# Side-chain swaps in a nanobody against a YHS domain protein

The target is a YHS domain-containing (seleno)protein from Aestuariivivens sediminis.

Target sequence: MKLVNFLFVLLSIPALCQTLDYNSKKGLAVEGYDVVSYFNNEPKKGLKKFAIHVDNITYLFSSKENLISFRDNPEKYMPQYGGYCAYAVALKGKKVSIDPKTYKIIHDKLYLFYKGWGANTLDLWNEENEEIVLNKGDKNWHIIQFKK

Starting nanobody, numbered sequentially: QVQLQESGGGLVQAGGSLRLSCAASGRTLSRYAVGWFRQAPGKEREFVAAISPTGDETKYVDSVKGRFTISRDNSKNTVYLEMNSLKPEDTAVYYCGATVFVDPDRDIEDLVDYWGQGTQVTVSS

This is the structural model for those sequences.
Amino acid sequence: MKLVNFLFVLLSIPALCQTLDYNSKKGLAVEGYDVVSYFNNEPKKGLKKFAIHVDNITYLFSSKENLISFRDNPEKYMPQYGGYCAYAVALKGKKVSIDPKTYKIIHDKLYLFYKGWGANTLDLWNEENEEIVLNKGDKNWHIIQFKK
Amino acid sequence: QVQLQESGGGLVQAGGSLRLSCAASGRTLSRYAVGWFRQAPGKEREFVAAISPTGDETKYVDSVKGRFTISRDNSKNTVYLEMNSLKPEDTAVYYCGATVFVDPDRDIEDLVDYWGQGTQVTVSS
Repeated sequence: MKLVNFLFVLLSIPALCQTLDYNSKKGLAVEGYDVVSYFNNEPKKGLKKFAIHVDNITYLFSSKENLISFRDNPEKYMPQYGGYCAYAVALKGKKVSIDPKTYKIIHDKLYLFYKGWGANTLDLWNEENEEIVLNKGDKNWHIIQFKK
Repeated sequence: QVQLQESGGGLVQAGGSLRLSCAASGRTLSRYAVGWFRQAPGKEREFVAAISPTGDETKYVDSVKGRFTISRDNSKNTVYLEMNSLKPEDTAVYYCGATVFVDPDRDIEDLVDYWGQGTQVTVSS
């Protein structure tokens, strides 16, 4: 009885083995950028004194006001697709790191993008039909959203 | 879709030289980083060299540094691997692979979107 419940929790643990995956570096979301600040089109580095911890990931904020805004409505401000590159999720079904300064606000949600080695995936994203790639990204994220 | 075709492989004596080409059809390569990989018989495929989309950044595995040079000509939609001072241990099938991502936290091979079919390089002693 108890072992079956434990095994059901562990083996049917698509829920226990299915913890949501979030992109982080050294435990910081978005390399320490204030996720609220993107919605003012002025992304800023957060301060250690303004921190919220979610699932072993630290979100830093540039002001007390922004910390409170995130605390009160985290789903508004959290980057879509776990903070992974939106182009990679939508077009490739893959989790790729991002450049914190390469972003887009679409339908009041934050999307982040890879930029490096002369490639800018926000530029590539903007060459696609945005609603089509958003639908692909939403579908693909549903499939890959959990930690392996 | 990008379709890649390698060429320029063959048989060469140790100390000799070869130039591999990776030509693309379909979409242009100009937005892709391109890597060369090789697989010797009975071994896993390994990274050899990579070049950024604009050609201004390159990477090499240590065993080929100073001997191999990766370059690109985006007007010809082609990436090259010049291989000098070839050794028997360079014998392998050489593949090119294209990706828009070079993620320092992941192997480049995991991010390759389009692979060529490979070209054989054989270096005799």

All structures and binding effects here are computed predictions, not laboratory measurements.

## Pro53Leu

The binder's Pro53, in CDR2, only grazes the target's Trp117 and Ala119. Applied to this binder, Pro53Leu is predicted to be highly beneficial for binding, and the candidate becomes the template for further swaps.

Leu53 lies against the target's Gly118 and Ala119 and forms a backbone-to-backbone hydrogen bond with Trp117. Leucine has the backbone NH that proline lacks, which probably helps outweigh contacts lost at binder Arg31 and Glu57.

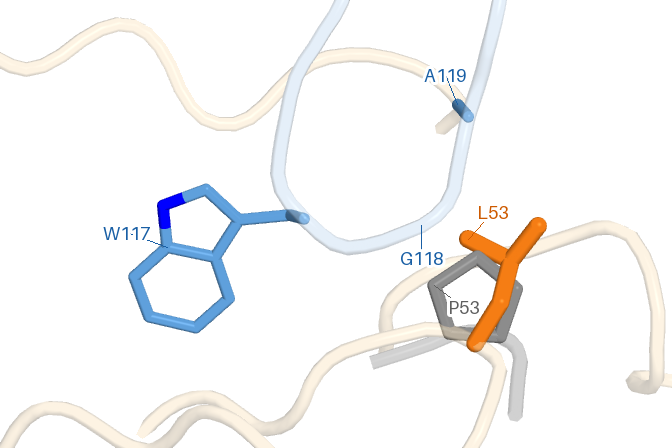
Pro53Leu beside target Trp117, Gly118 and Ala119, with the old side chain gray, the new one orange and target residues blue. The close-ups each come from a single predicted structure, whose polar contacts are dashed; the discussion ignores those that don't recur across predictions.

## Ile51Asn/Leu53Ile/Asp113Leu

Binder Ile51 brushes target Trp117, Leu53 holds that same loop, and Asp113 in CDR3 forms a salt bridge with target Lys92. Given these swaps, the model would expect greatly diminished binding, so the template stays.

No reliable bound arrangement emerges. Losing the salt bridge is a plausible cause, but the swaps cannot be separated.

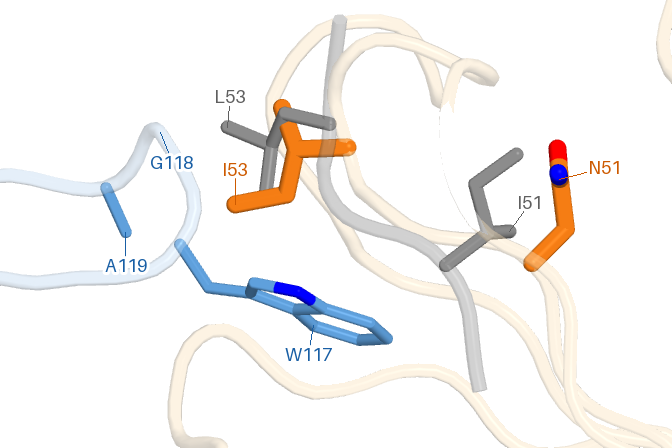
Leu53Ile and Ile51Asn with target Trp117, Gly118 and Ala119.

## Val100Leu

Val100, in CDR3, lightly touches the target's Tyr114, Ala119, Thr121 and Leu124. Following Val100Leu, the modelled complex is more stable, and this candidate becomes the template.

Leu100 rests against the target's helical Leu124. Its extra reach probably closes a small nonpolar gap.

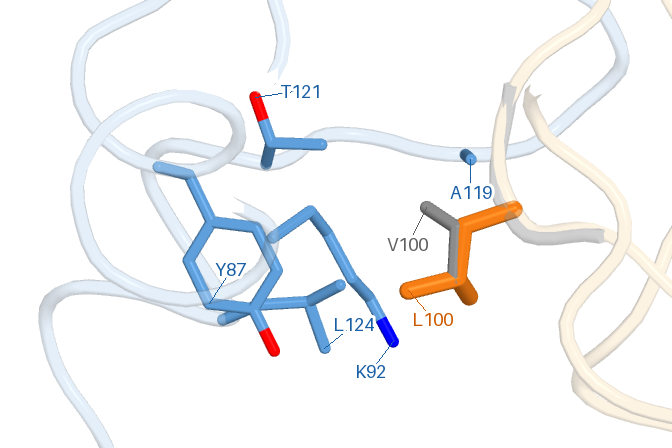
Val100Leu among target Tyr87, Ala119, Thr121 and Leu124.

## Ser52Glu/Leu53Ile/Glu57Thr

Binder Ser52 and Glu57 lie against target Trp117, and Leu53 hydrogen-bonds to its backbone. The candidate is classed as strongly affinity-reducing in the prediction and is set aside.

Glu52 and Thr57 still meet the tryptophan, and Ile53 still covers target Gly118 and Ala119, but the backbone bond disappears. Isoleucine's branching near the backbone may disturb it, though the other swaps could contribute.

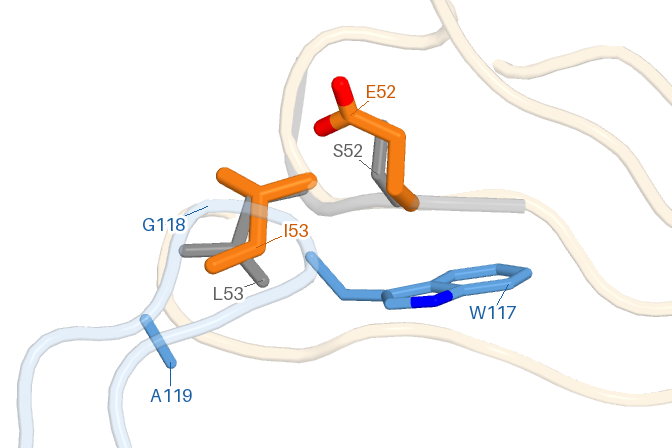
Leu53Ile and Ser52Glu beside target Trp117, Gly118 and Ala119.

## Phe101Leu

The binder's Phe101 sits among target Ala88, Val96, Tyr114 and Thr121. My read on Phe101Leu is a probable loss in predicted affinity, so phenylalanine stays.

Leu101 keeps most of these neighbors but trades Ala88 for Lys92. Despite new hydrogen bonds elsewhere, the smaller side chain seems to fill this pocket less well than a flat ring.

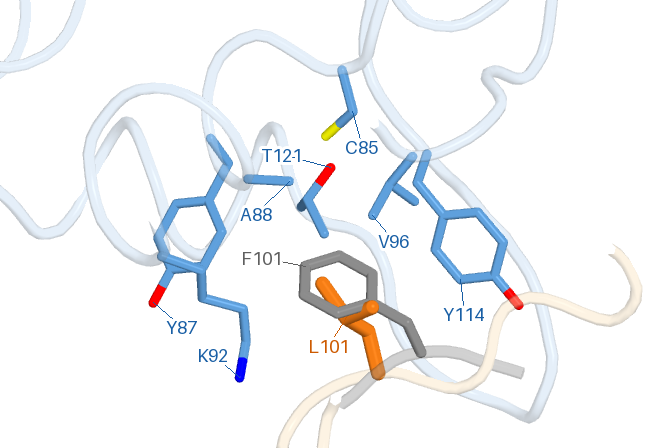
Phe101Leu among target Ala88, Lys92, Val96, Tyr114 and Thr121.

## Leu100Val/Arg106Ile

Binder Leu100 contacts target Leu124, while Arg106 hydrogen-bonds to the backbone of target Lys95. Applied together, the swaps are predicted to be detrimental to binding, and neither is kept.

Val100 still reaches Leu124, and Ile106 exchanges the hydrogen bond for contact with target Val96. Undoing the earlier gain at position 100 may be enough to explain the decline.

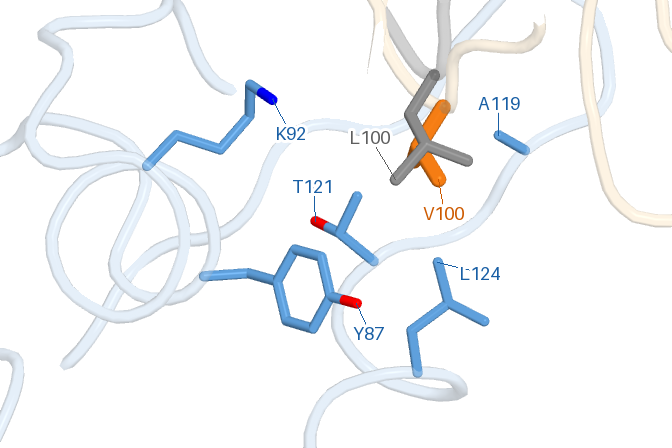
Leu100Val among target Tyr87, Ala119, Thr121 and Leu124.

## Phe101Tyr/Val102Gly

Phe101 occupies its pocket, and binder Val102 leans on target Trp117 while its backbone hydrogen-bonds to target Tyr114. Given this pair, the model would expect sharply diminished binding, leaving the template unchanged.

Tyr101 gives up target Val96 for Tyr87 and Lys92. Gly102 loses the hydrogen bond and most contact, and binder Asp103 releases target Ser97. Glycine may loosen the loop, or the added hydroxyl may fit poorly.

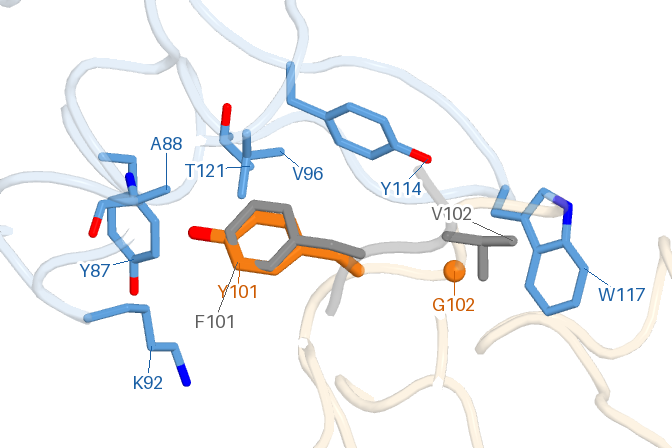
Phe101Tyr and Val102Gly with target Tyr87, Val96, Tyr114 and Trp117.

## Leu100Trp

Binder Leu100 nestles against target Leu124. Following Leu100Trp, the computed complex is far less stable, so leucine remains.

The model finds no convincing way to dock this candidate. A space that accepts valine or leucine is probably too tight for an indole ring.

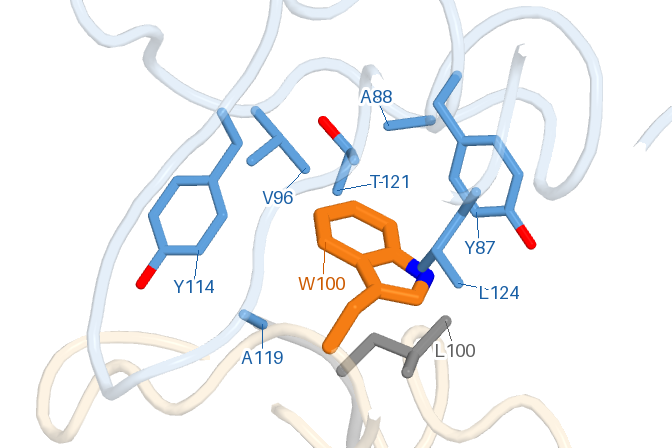
Leu100Trp among target Tyr87, Tyr114, Thr121 and Leu124.

## Asp113Asn

Binder Asp113 pairs with the positive charge of target Lys92. The prediction classes Asp113Asn as strongly affinity-reducing, and it is dropped.

The binding mode becomes uncertain. Asparagine keeps aspartate's approximate shape without its charge, so the salt bridge itself appears important.

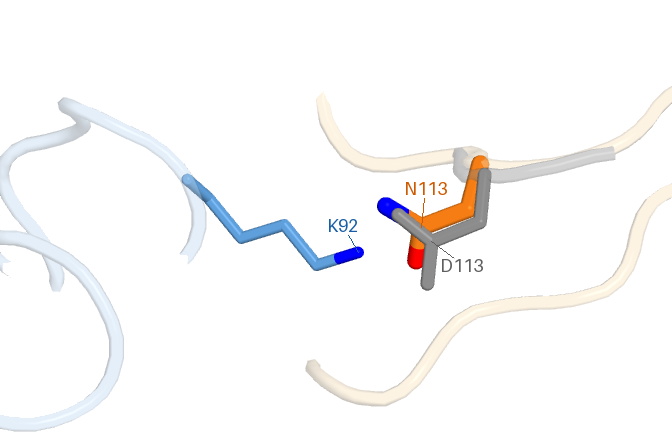
Asp113Asn with target Lys92.

## Leu111Val

Leu111, in CDR3, only skims target Lys94 and Val96. I read Leu111Val as a probable large loss in predicted affinity, and the template stands.

Val111 just brushes Val96, while binder Asp103 loses its hold on target Val96 and Ser97. Leucine may therefore support the shape of CDR3 despite its light target contact.

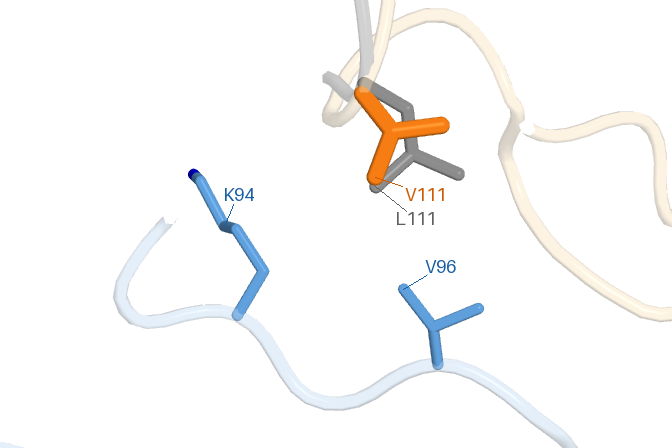
Leu111Val near target Lys94 and Val96.

## Phe101Met/Arg106His/Leu111Ile

In the binder, Phe101 fills its pocket, Arg106 bonds to target Lys95, and Leu111 borders target Lys94 and Val96. Applied to the template, these swaps are predicted to be highly detrimental to binding, and none carries forward.

No dependable complex is obtained. The result fits the earlier sensitivity of positions 101 and 111 without singling out either.

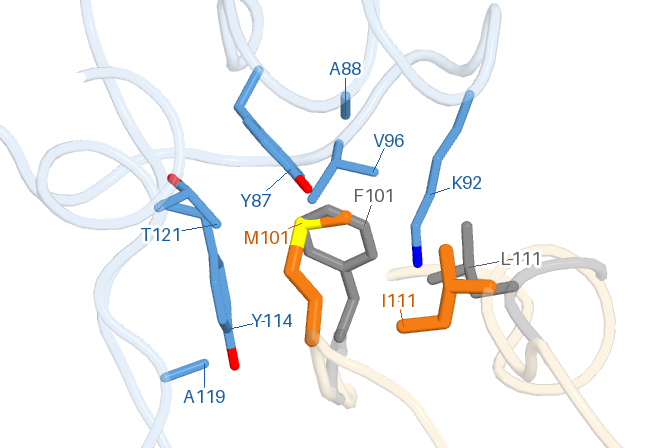
Phe101Met and Leu111Ile with target Ala88, Val96, Tyr114 and Thr121.

## Arg106Pro

Binder Arg106 donates a hydrogen bond to the backbone of target Lys95. Given Arg106Pro, the model would expect much weaker binding, so the template is retained.

Pro106 makes no lasting target contact, and binder Asp103 stops resting against target Val96 and Ser97. Beyond removing a bond, proline's rigid backbone may distort CDR3.

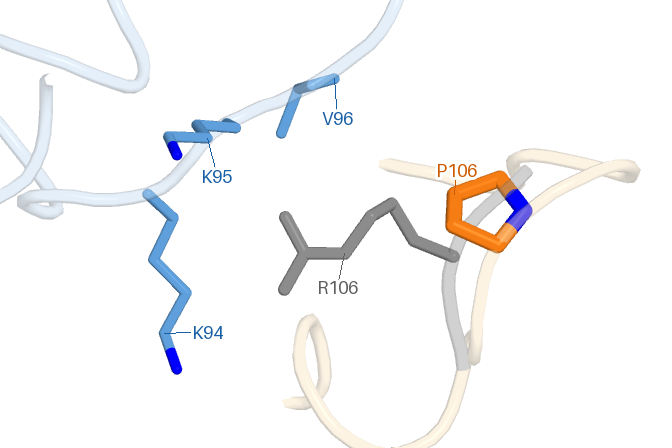
Arg106Pro near target Lys94, Lys95 and Val96.

## Ala33Ile/Glu57Lys/Leu100Val

Ala33, in CDR1, has no consistent target contact in the template. Binder Glu57 touches target Trp117, and Leu100 touches target Leu124. Following these swaps, the predicted complex is more stable, and all three enter the template.

Ile33 now reaches Trp117, Lys57 stays against it, and Val100 meets target Tyr87 as well as Leu124. Since valine was previously the less favored choice at 100, the gain plausibly comes from fuller enclosure of the tryptophan by Ile33, Lys57 or both.

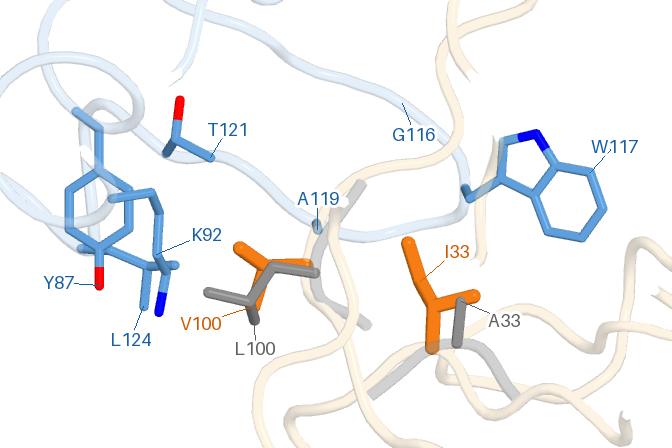
Leu100Val and Ala33Ile with target Tyr87, Trp117 and Leu124.

## Asp110Leu

Asp110, in CDR3, makes only glancing contact with target Lys94. Asp110Leu is classed as affinity-reducing in the model and is not adopted.

Leu110 is just as peripheral, and binder Asp103 loses some contact with target Ser97. The contacts explain little, although removing a negative charge near a lysine-rich stretch could matter.

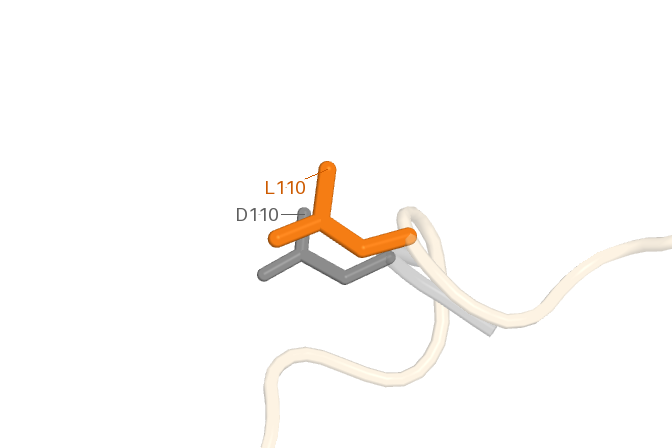
Asp110Leu, with no target residue close enough to be drawn.

## Ile33Leu/Thr58Phe

Binder Ile33 presses on target Trp117, which Thr58 in CDR2 scarcely reaches. My read on this pair is a probable steep fall in predicted affinity, so the template holds.

Both new residues keep similar contacts, but binder Ala50 leaves Trp117, and Asp103 loses target Val96 and a hydrogen bond to Ser97. Either swap might shift how the loops sit.

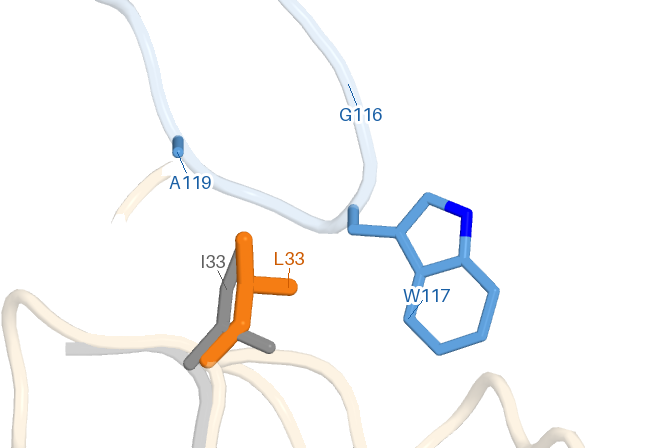
Ile33Leu beside target Gly116, Trp117 and Ala119.

## Ile51Trp

Binder Ile51 lies at the fringe of target Trp117. Applied here, Ile51Trp is predicted to be very detrimental to binding, and isoleucine stays.

Trp51 gets no better grip, while binder Ala50 and Asp103 lose target contacts. This position usually points into a nanobody's core, so the bulk probably displaces its neighbors.

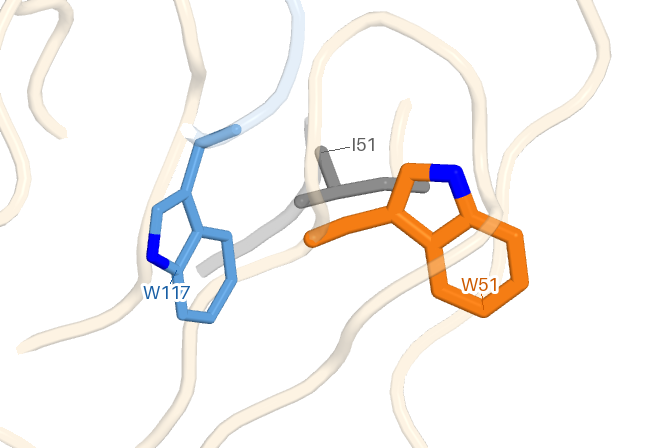
Ile51Trp near target Trp117.

## Val102Phe/Arg106Val

Binder Val102 touches target Trp117 and bonds through its backbone to Tyr114. Arg106 bonds to target Lys95 but now also lies near the like charge of Lys94. Given these swaps, the model would expect improved binding, and the candidate becomes the template.

Phe102 preserves both interactions, while Val106 only grazes target Lys95 and Val96. A larger aromatic surface against Trp117, relief of charge repulsion, or both may outweigh the lost hydrogen bond.

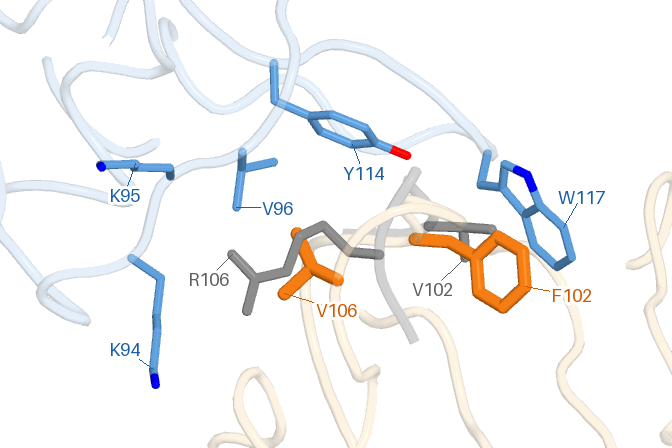
Val102Phe and Arg106Val with target Lys94, Lys95, Tyr114 and Trp117.

## What the predictions favor

The best design carries Ala33Ile, Pro53Leu, Glu57Lys, Val102Phe and Arg106Val, with position 100 back at valine. Its interface is modelled confidently, and its predicted binding is far better than the starting nanobody's.

Final sequence: QVQLQESGGGLVQAGGSLRLSCAASGRTLSRYIVGWFRQAPGKEREFVAAISLTGDKTKYVDSVKGRFTISRDNSKNTVYLEMNSLKPEDTAVYYCGATVFFDPDVDIEDLVDYWGQGTQVTVSS

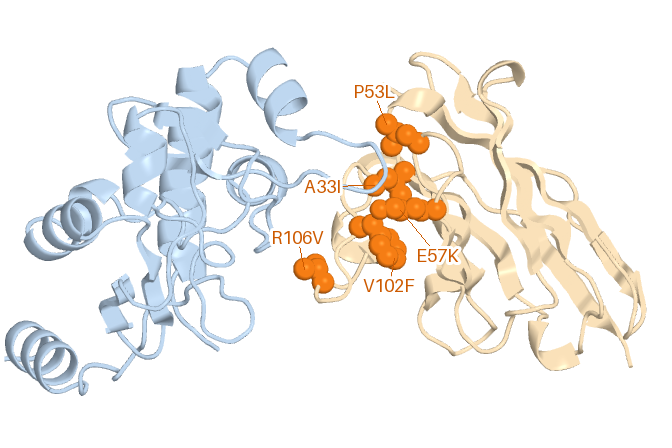
The whole final complex, with the target pale blue, the binder pale orange and side chains that differ from the start as orange spheres.

The predictions favor surrounding the target's Trp117 with nonpolar surface. Binder Ile33, Ala50, Ser52, Lys57, Lys59 and Phe102 all contact it, and Leu53 bonds to its backbone. Of these, only Leu53 has a benefit shown by a lone swap.

In CDR3, the models prefer phenylalanine at 101 for the pocket lined by target Tyr87, Ala88, Val96, Tyr114 and Thr121, and valine or leucine at 100 against target Leu124. Polar anchors complete the interface: binder Asp113 with target Lys92, Asp103 with target Ser97, Arg31 with target Glu127, and the backbone of 102 with target Tyr114.

The predictions argue against tryptophan at binder positions 51 or 100, proline at 53 or 106, leucine at 101 or 110, shortening Leu111, and neutralizing Asp113. Even residues with little target contact deserve care, because they may hold the binding loops in place.